# Side-chain changes in a minibinder against a Hymenobacter glycosyltransferase

The target, a glycosyltransferase family 2 protein from Hymenobacter: MSPRVSVLVPVYNVEAYIQETLRSLLNQTYQDFEIVVVNDRSTDQTAERIAELNDPRIHLYTNEVNLGRAGTDNYGMTLVRGELVAKMDGDDLCHPERLAKQVAFLDAHPEVDIVGSWVQCFGPGRCCLSTLPTPTIPGP

The starting minibinder, 73 residues long: QFKKEYVFDDENVKVKFPPQFILPLKKKEIKNIAFIPLLDDEEEDGYYRMSPKSKAFKKALKEIKNKFKDFLQ

The predicted pose of the binder on its target:
Amino acid sequence: MSPRVSVLVPVYNVEAYIQETLRSLLNQTYQDFEIVVVNDRSTDQTAERIAELNDPRIHLYTNEVNLGRAGTDNYGMTLVRGELVAKMDGDDLCHPERLAKQVAFLDAHPEVDIVGSWVQCFGPGRCCLSTLPTPTIPGP
Amino acid sequence: QFKKEYVFDDENVKVKFPPQFILPLKKKEIKNIAFIPLLDDEEEDGYYRMSPKSKAFKKALKEIKNKFKDFLQ
């Protein structure tokens, strides 16, 4: 059976981060998911670092040419099998309860189409979920 | 690494944009985007809706539509 959630992970030159990122997904309390990693033709060891995890929920695909983030996301959307798609950058960390809480929220609130959770950054290439409910965006 | 984009909150904390989204595959129309905190000290039914008129909402929706144009309207 197809997983309920596909976690879409576009990657480009994230050899230093990708294993921690993927482990944060593998450690989710919600378990009915696959991870679809789409490699935008990295020139470092990103693909090798992914393969080292050797987990059956991780599916690695490589673009035929560099597509950039948006193109890589669009290609990934053709590969996912889940009815829900969770976006995850290849150099971010994912809170252990992210999928459980986001899926439960969607199930409890049928009027909501998309759920998001903000990510606070605390170092080069490392971001985690924010304690803040909403960011302030400067006005027009 | 793909380029990162940042915004700042009320306490001037650097927050990465876009947030971590979850969305339905093949949904044709997006009308409501909700943001929920995931830390233990937040209420379970608490969430924040971005105003459809806010720059953050418009930017988030445009990015979602651009990235998933074949699947969202």

The site centres on two target strands, L84–K87 and I114–S117. The binder's second strand pairs with both, and its third runs along I114–S117. Around them, the target offers nonpolar side chains such as M77, F105 and W118, and charged ones such as D92, R98 and D113.

All structures and binding effects described here are computed predictions, not measurements. Each variant is made from, and compared with, the working design, meaning the best one so far.

## Variant 1

F21→W/I30→V leaves predicted binding essentially unchanged. On the binder's second strand, W21 keeps the backbone hydrogen bonds to target K87 and R98 and extends its packing from G116 to I114 and V115. The smaller loop residue V30 loses target D113, and the pose shifts. Gains and losses may cancel, and neither mutation is kept.

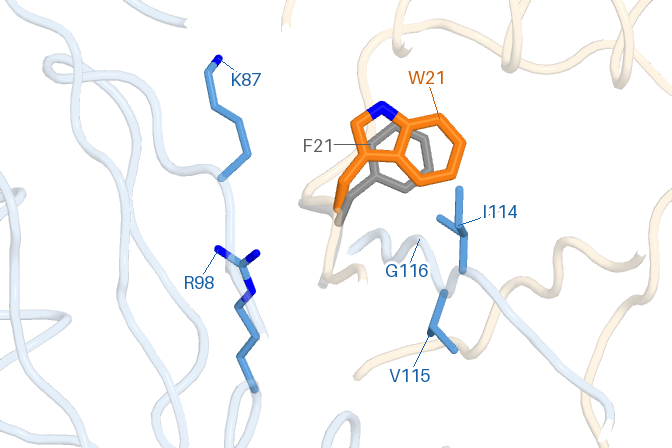
F21→W, with the old side chain gray, the new one orange and target K87, R98 and I114–G116 blue. Dashes in these pictures mark polar contacts in a single prediction; the text goes by what most predictions agree on, which may be fewer bonds.

## Variant 2

With F21→W/I33→F/F71→L, predicted binding is greatly reduced, and the binder cannot be placed reliably. Previously, I33 lay against target I114 and F71 against target M77. Since W21 is tolerated in variant 1, suspicion falls on the other mutations or on the combination.

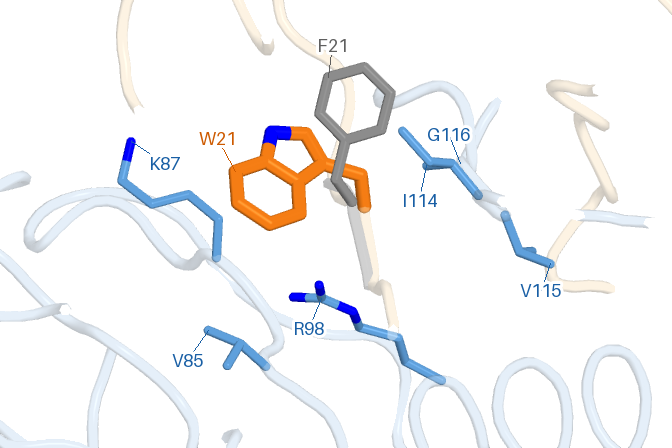
F21→W with target V85, K87, R98 and I114–G116.

## Variant 3

K3→R/L23→S reduces predicted binding. S23 preserves strand pairing with target V85 but loses leucine's packing against it, plausibly leaving nonpolar surface uncovered. In a shifted pose, R3 exchanges a backbone hydrogen bond to target R69 for contact with D91 and C127.

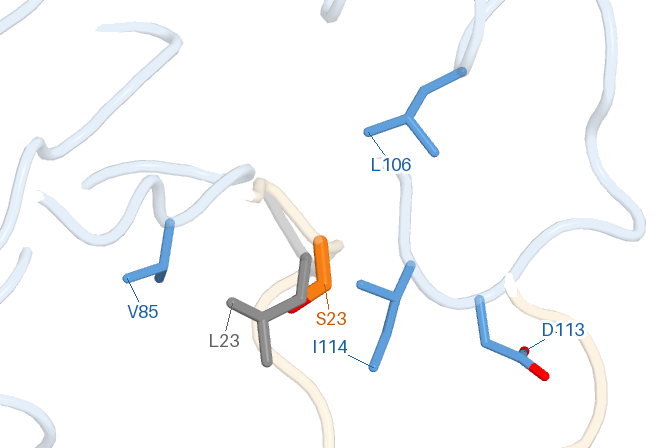
L23→S with target V85, L106, D113 and I114.

## Variant 4

For K3→H/I36→K, predicted binding is reduced. On the third strand, I36 fits among target K101, Q102, F105 and V115. Lysine retains the backbone bonds but packs only against F105, suggesting that a charge suits this niche poorly. H3 also loses the bond to target R69.

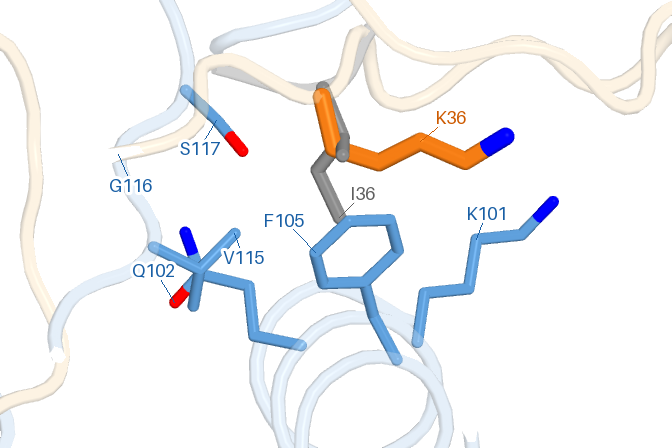
I36→K with target K101, Q102, F105 and V115.

## Variant 5

L25→K/Y48→M/K67→M improves predicted binding. In the binder's helix, K67 formed a salt bridge with target D73 but sat near the positive R69 and K87, so neutral methionine may relieve repulsion. K25 keeps leucine's contacts and adds packing against target E83, while position 48 moves from target P133 to T134. All three mutations enter the working design, their separate contributions unresolved.

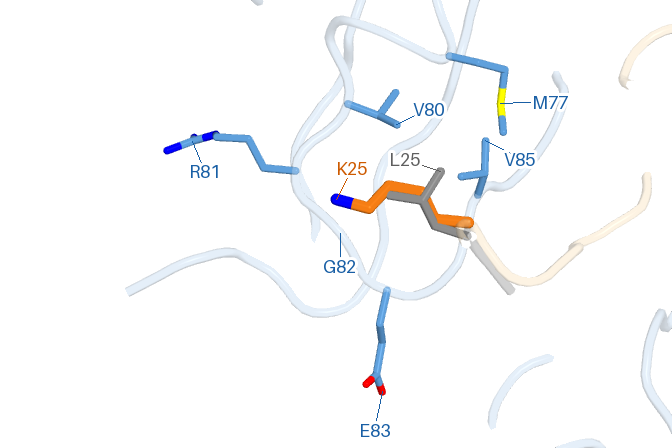
L25→K with target V80, E83 and V85.

## Variant 6

After I22→L/P24→A, predicted binding is reduced. I22 occupied a pocket formed by target L84, A86, Q102 and L106. The strand now appears to slip by one residue: L22 takes the backbone bonds to target K87 and R98, and A24 pairs with V85. The original isoleucine, the proline or both may help set the register.

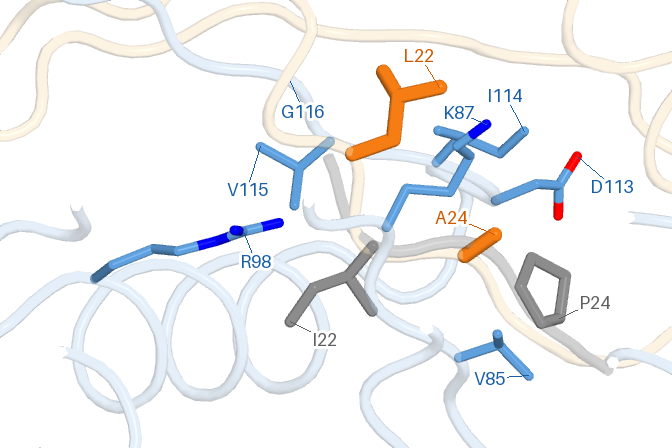
I22→L/P24→A with target V85, K87, R98 and I114.

## Variant 7

K3→P/K16→Y/P19→E reduces predicted binding. Tyrosine forfeits K16's salt bridges to target D89 and D92, and E19 brings a negative charge near D89, probably a poor match for this acidic patch. The pose shifts, and P3 has no lasting contact to replace the bond to target R69.

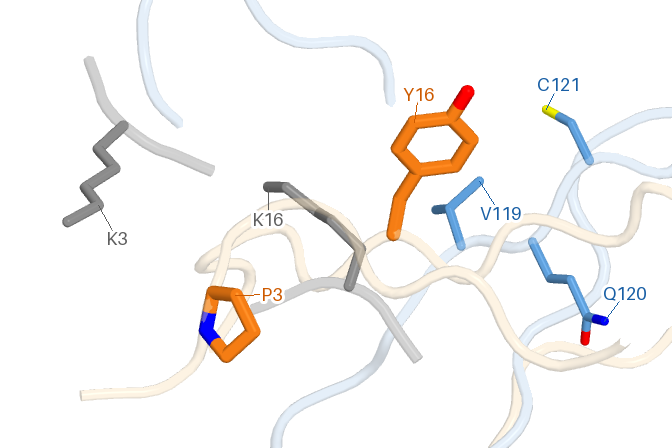
K16→Y/K3→P with target V119, Q120 and C121, the old binder overlaid on the new pose.

## Variant 8

With K14→D/V15→I, predicted binding is improved, and both loop mutations are kept. K14 only grazed the target, D14 makes no consistent contact, and I15 rests on target W118 as valine did. These local contacts explain little. The gain may come from a changed pose, in which binder P18 meets target G116 and S117, and binder F2 leaves target P10 for F105.

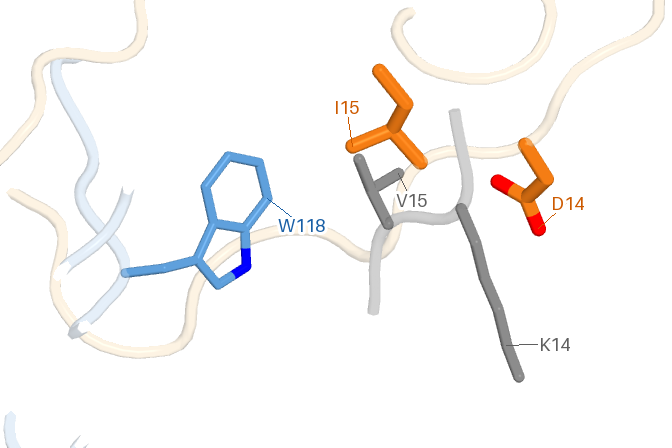
V15→I/K14→D with target W118, the old binder overlaid on the new pose.

## Variant 9

Predicted binding is reduced by P18→L/I30→V/M67→I. L18 loses proline's seat on target G116, S117 and W118, and V30 again lets go of target D113. New packing between I67 and target D73 apparently fails to make up for these loop contacts.

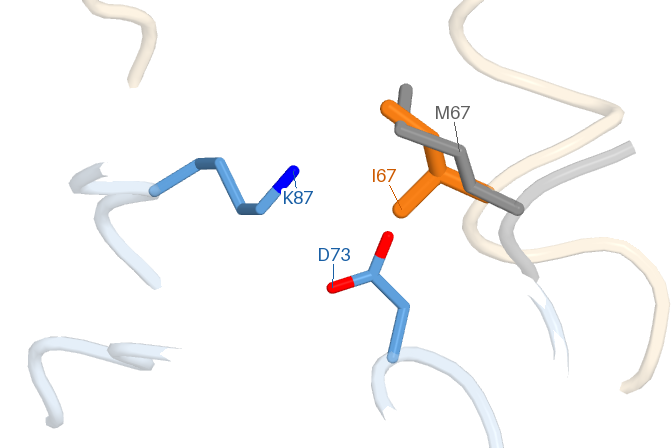
M67→I with target D73 and K87.

## Variant 10

F21→N/K27→R/I33→R greatly reduces predicted binding, and no dependable model of the complex emerges. F21 and I33 both covered target I114, while K27 formed a salt bridge with target D113. Putting polar groups around I114 is a plausible cause, though there are no new contacts to confirm it.

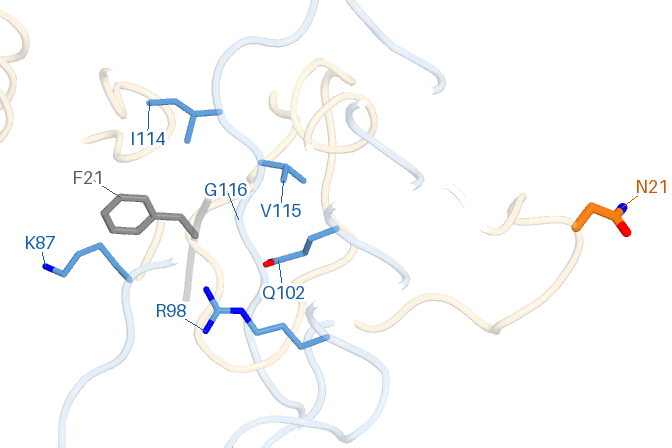
F21→N with target K87, R98 and I114, the variant overlaid on the earlier design's pose.

## Variant 11

For F21→M/M67→K, predicted binding is reduced. M21 retains the backbone bonds and contact with target I114, but lacks the ring's packing against K87. Lysine at binder position 67 again lies near target R69 and K87, consistent with the repulsion inferred in variant 5, although either mutation could be responsible.

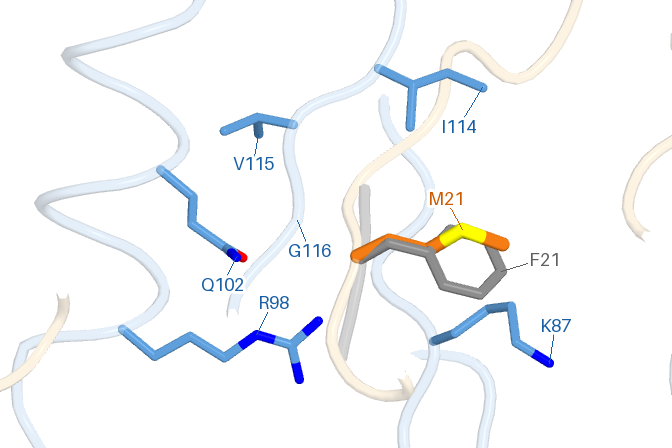
F21→M with target K87, R98 and I114.

## Variant 12

L23→I/N32→K reduces predicted binding. I23 packs against target M77 instead of V85. At the start of the third strand, K32 lies against target E111 and V112 but loses asparagine's hydrogen bond to the E111 backbone. Both positions keep their strand pairing as the pose shifts, which points to side-chain fit.

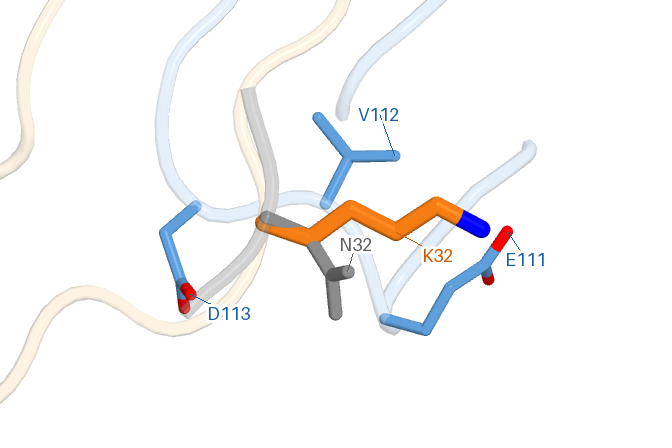
N32→K with target E111, V112 and D113.

## Variant 13

Predicted binding is reduced with I22→V/F68→N. V22 keeps isoleucine's pocket contacts and adds packing against target V115. Just beyond the binder's helix, N68 still touches target M77 and gains a backbone bond to N74, but no longer packs against D73. Losing nonpolar bulk at either position may be the cost.

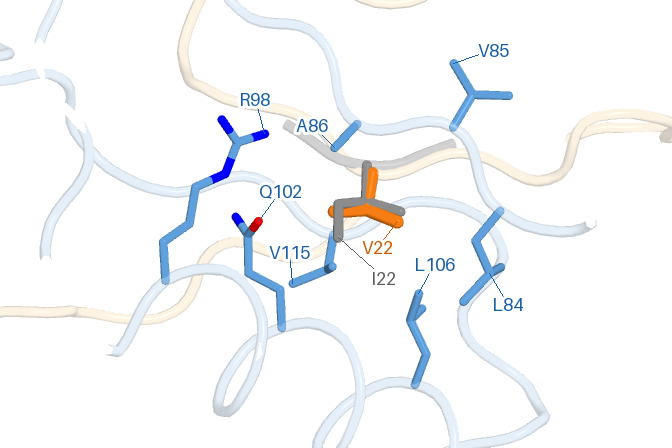
I22→V with target L84, A86, Q102, L106 and V115.

## Variant 14

F35→Y/D40→N improves predicted binding, and both mutations join the working design. Y35 lies against target G116 and W118 like phenylalanine, and N40 hydrogen-bonds to target H95 like aspartate, so these contacts do not explain the gain. Elsewhere, binder K27 and F71 add packing against target D113 and N74, respectively.

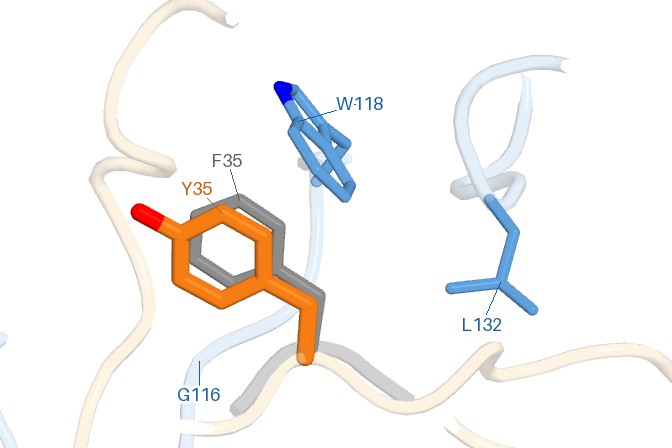
F35→Y with target G116, W118 and L132.

## Variant 15

With Q20→S/I22→L, predicted binding is reduced. On the second strand, glutamine hydrogen-bonded to target D92 and the L93 backbone and touched M88 and V119; the shorter serine reaches none of them. L22 stays in its pocket this time and adds contacts, including target V103, so the loss of glutamine is the likelier cause.

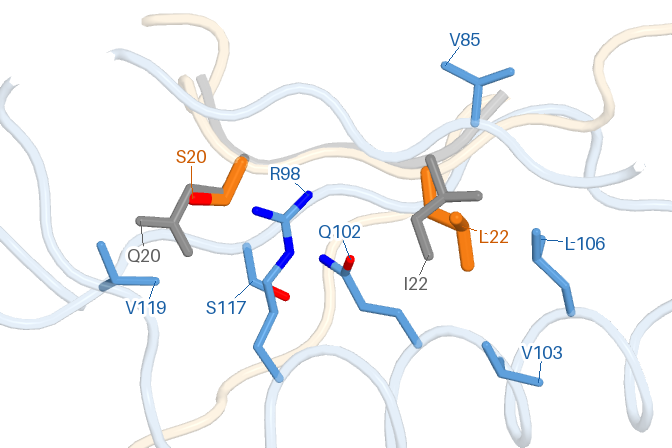
I22→L/Q20→S with target V85, R98, Q102, V103, L106 and V119.

## Variant 16

After Y6→F/L39→F, predicted binding is about unchanged. On the first strand, F6 loses tyrosine's contact with target P138. F39 gains packing against target H95 and Q120, while its backbone bond to target K101 passes to binder L38. The effects may offset each other, and the working design stands.

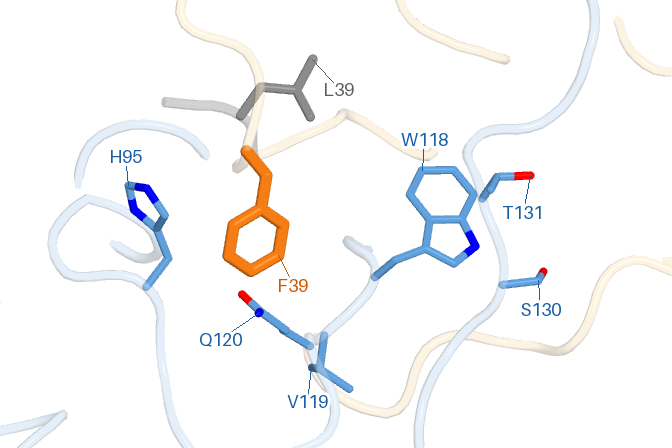
L39→F with target H95, Q120 and T131.

## Variant 17

N32→L/L39→M greatly reduces predicted binding. Like lysine in variant 12, L32 preserves strand pairing but lacks the side-chain hydrogen bond to target E111. M39 loses the backbone bond to target K101 and only brushes the surface. The pose shifts, and binder F2 leaves target K101 and F105. Both replacements of N32 suggest that its amide matters, though neither is tested alone.

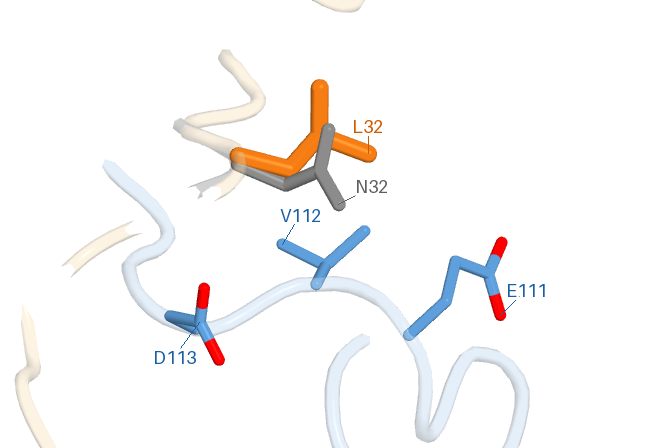
N32→L with target E111, V112 and D113.

## The final design and what the target favors

The best design overall is variant 14: QFKKEYVFDDENVDIKFPPQFILPKKKKEIKNIAYIPLLNDEEEDGYMRMSPKSKAFKKALKEIKNMFKDFLQ

It carries K14→D/V15→I/L25→K/F35→Y/D40→N/Y48→M/K67→M. Its predicted binding is greatly improved over the start, and its interface is modelled with confidence.

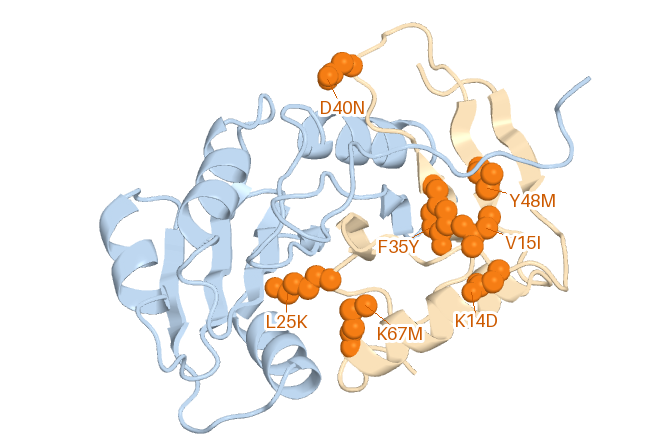
The final complex, with the target pale blue, the binder pale orange and side chains that differ from the start as orange spheres.

The predictions favor a binder whose residues 20–23 and 32–36 pair with the target's strands. Because the mutations come in groups, preferences at single positions are inferences. The favored pattern has hydrogen-bonding amides at binder Q20 and N32, an aromatic ring at 21, and aliphatic side chains at I22, L23, I30, I33 and I36, covering target V85, I114 and the pockets beside F105 and L106.

Around this core, the predictions favor proline at binder position 18, tyrosine at 35 together with asparagine at 40, methionine at 67 and phenylalanine at 68, and they accommodate lysine at 25. They disfavor polar replacements in the nonpolar core, loss of either core amide, a slipped strand register, acidic groups near target D89, and positive charge beside target R69 and K87.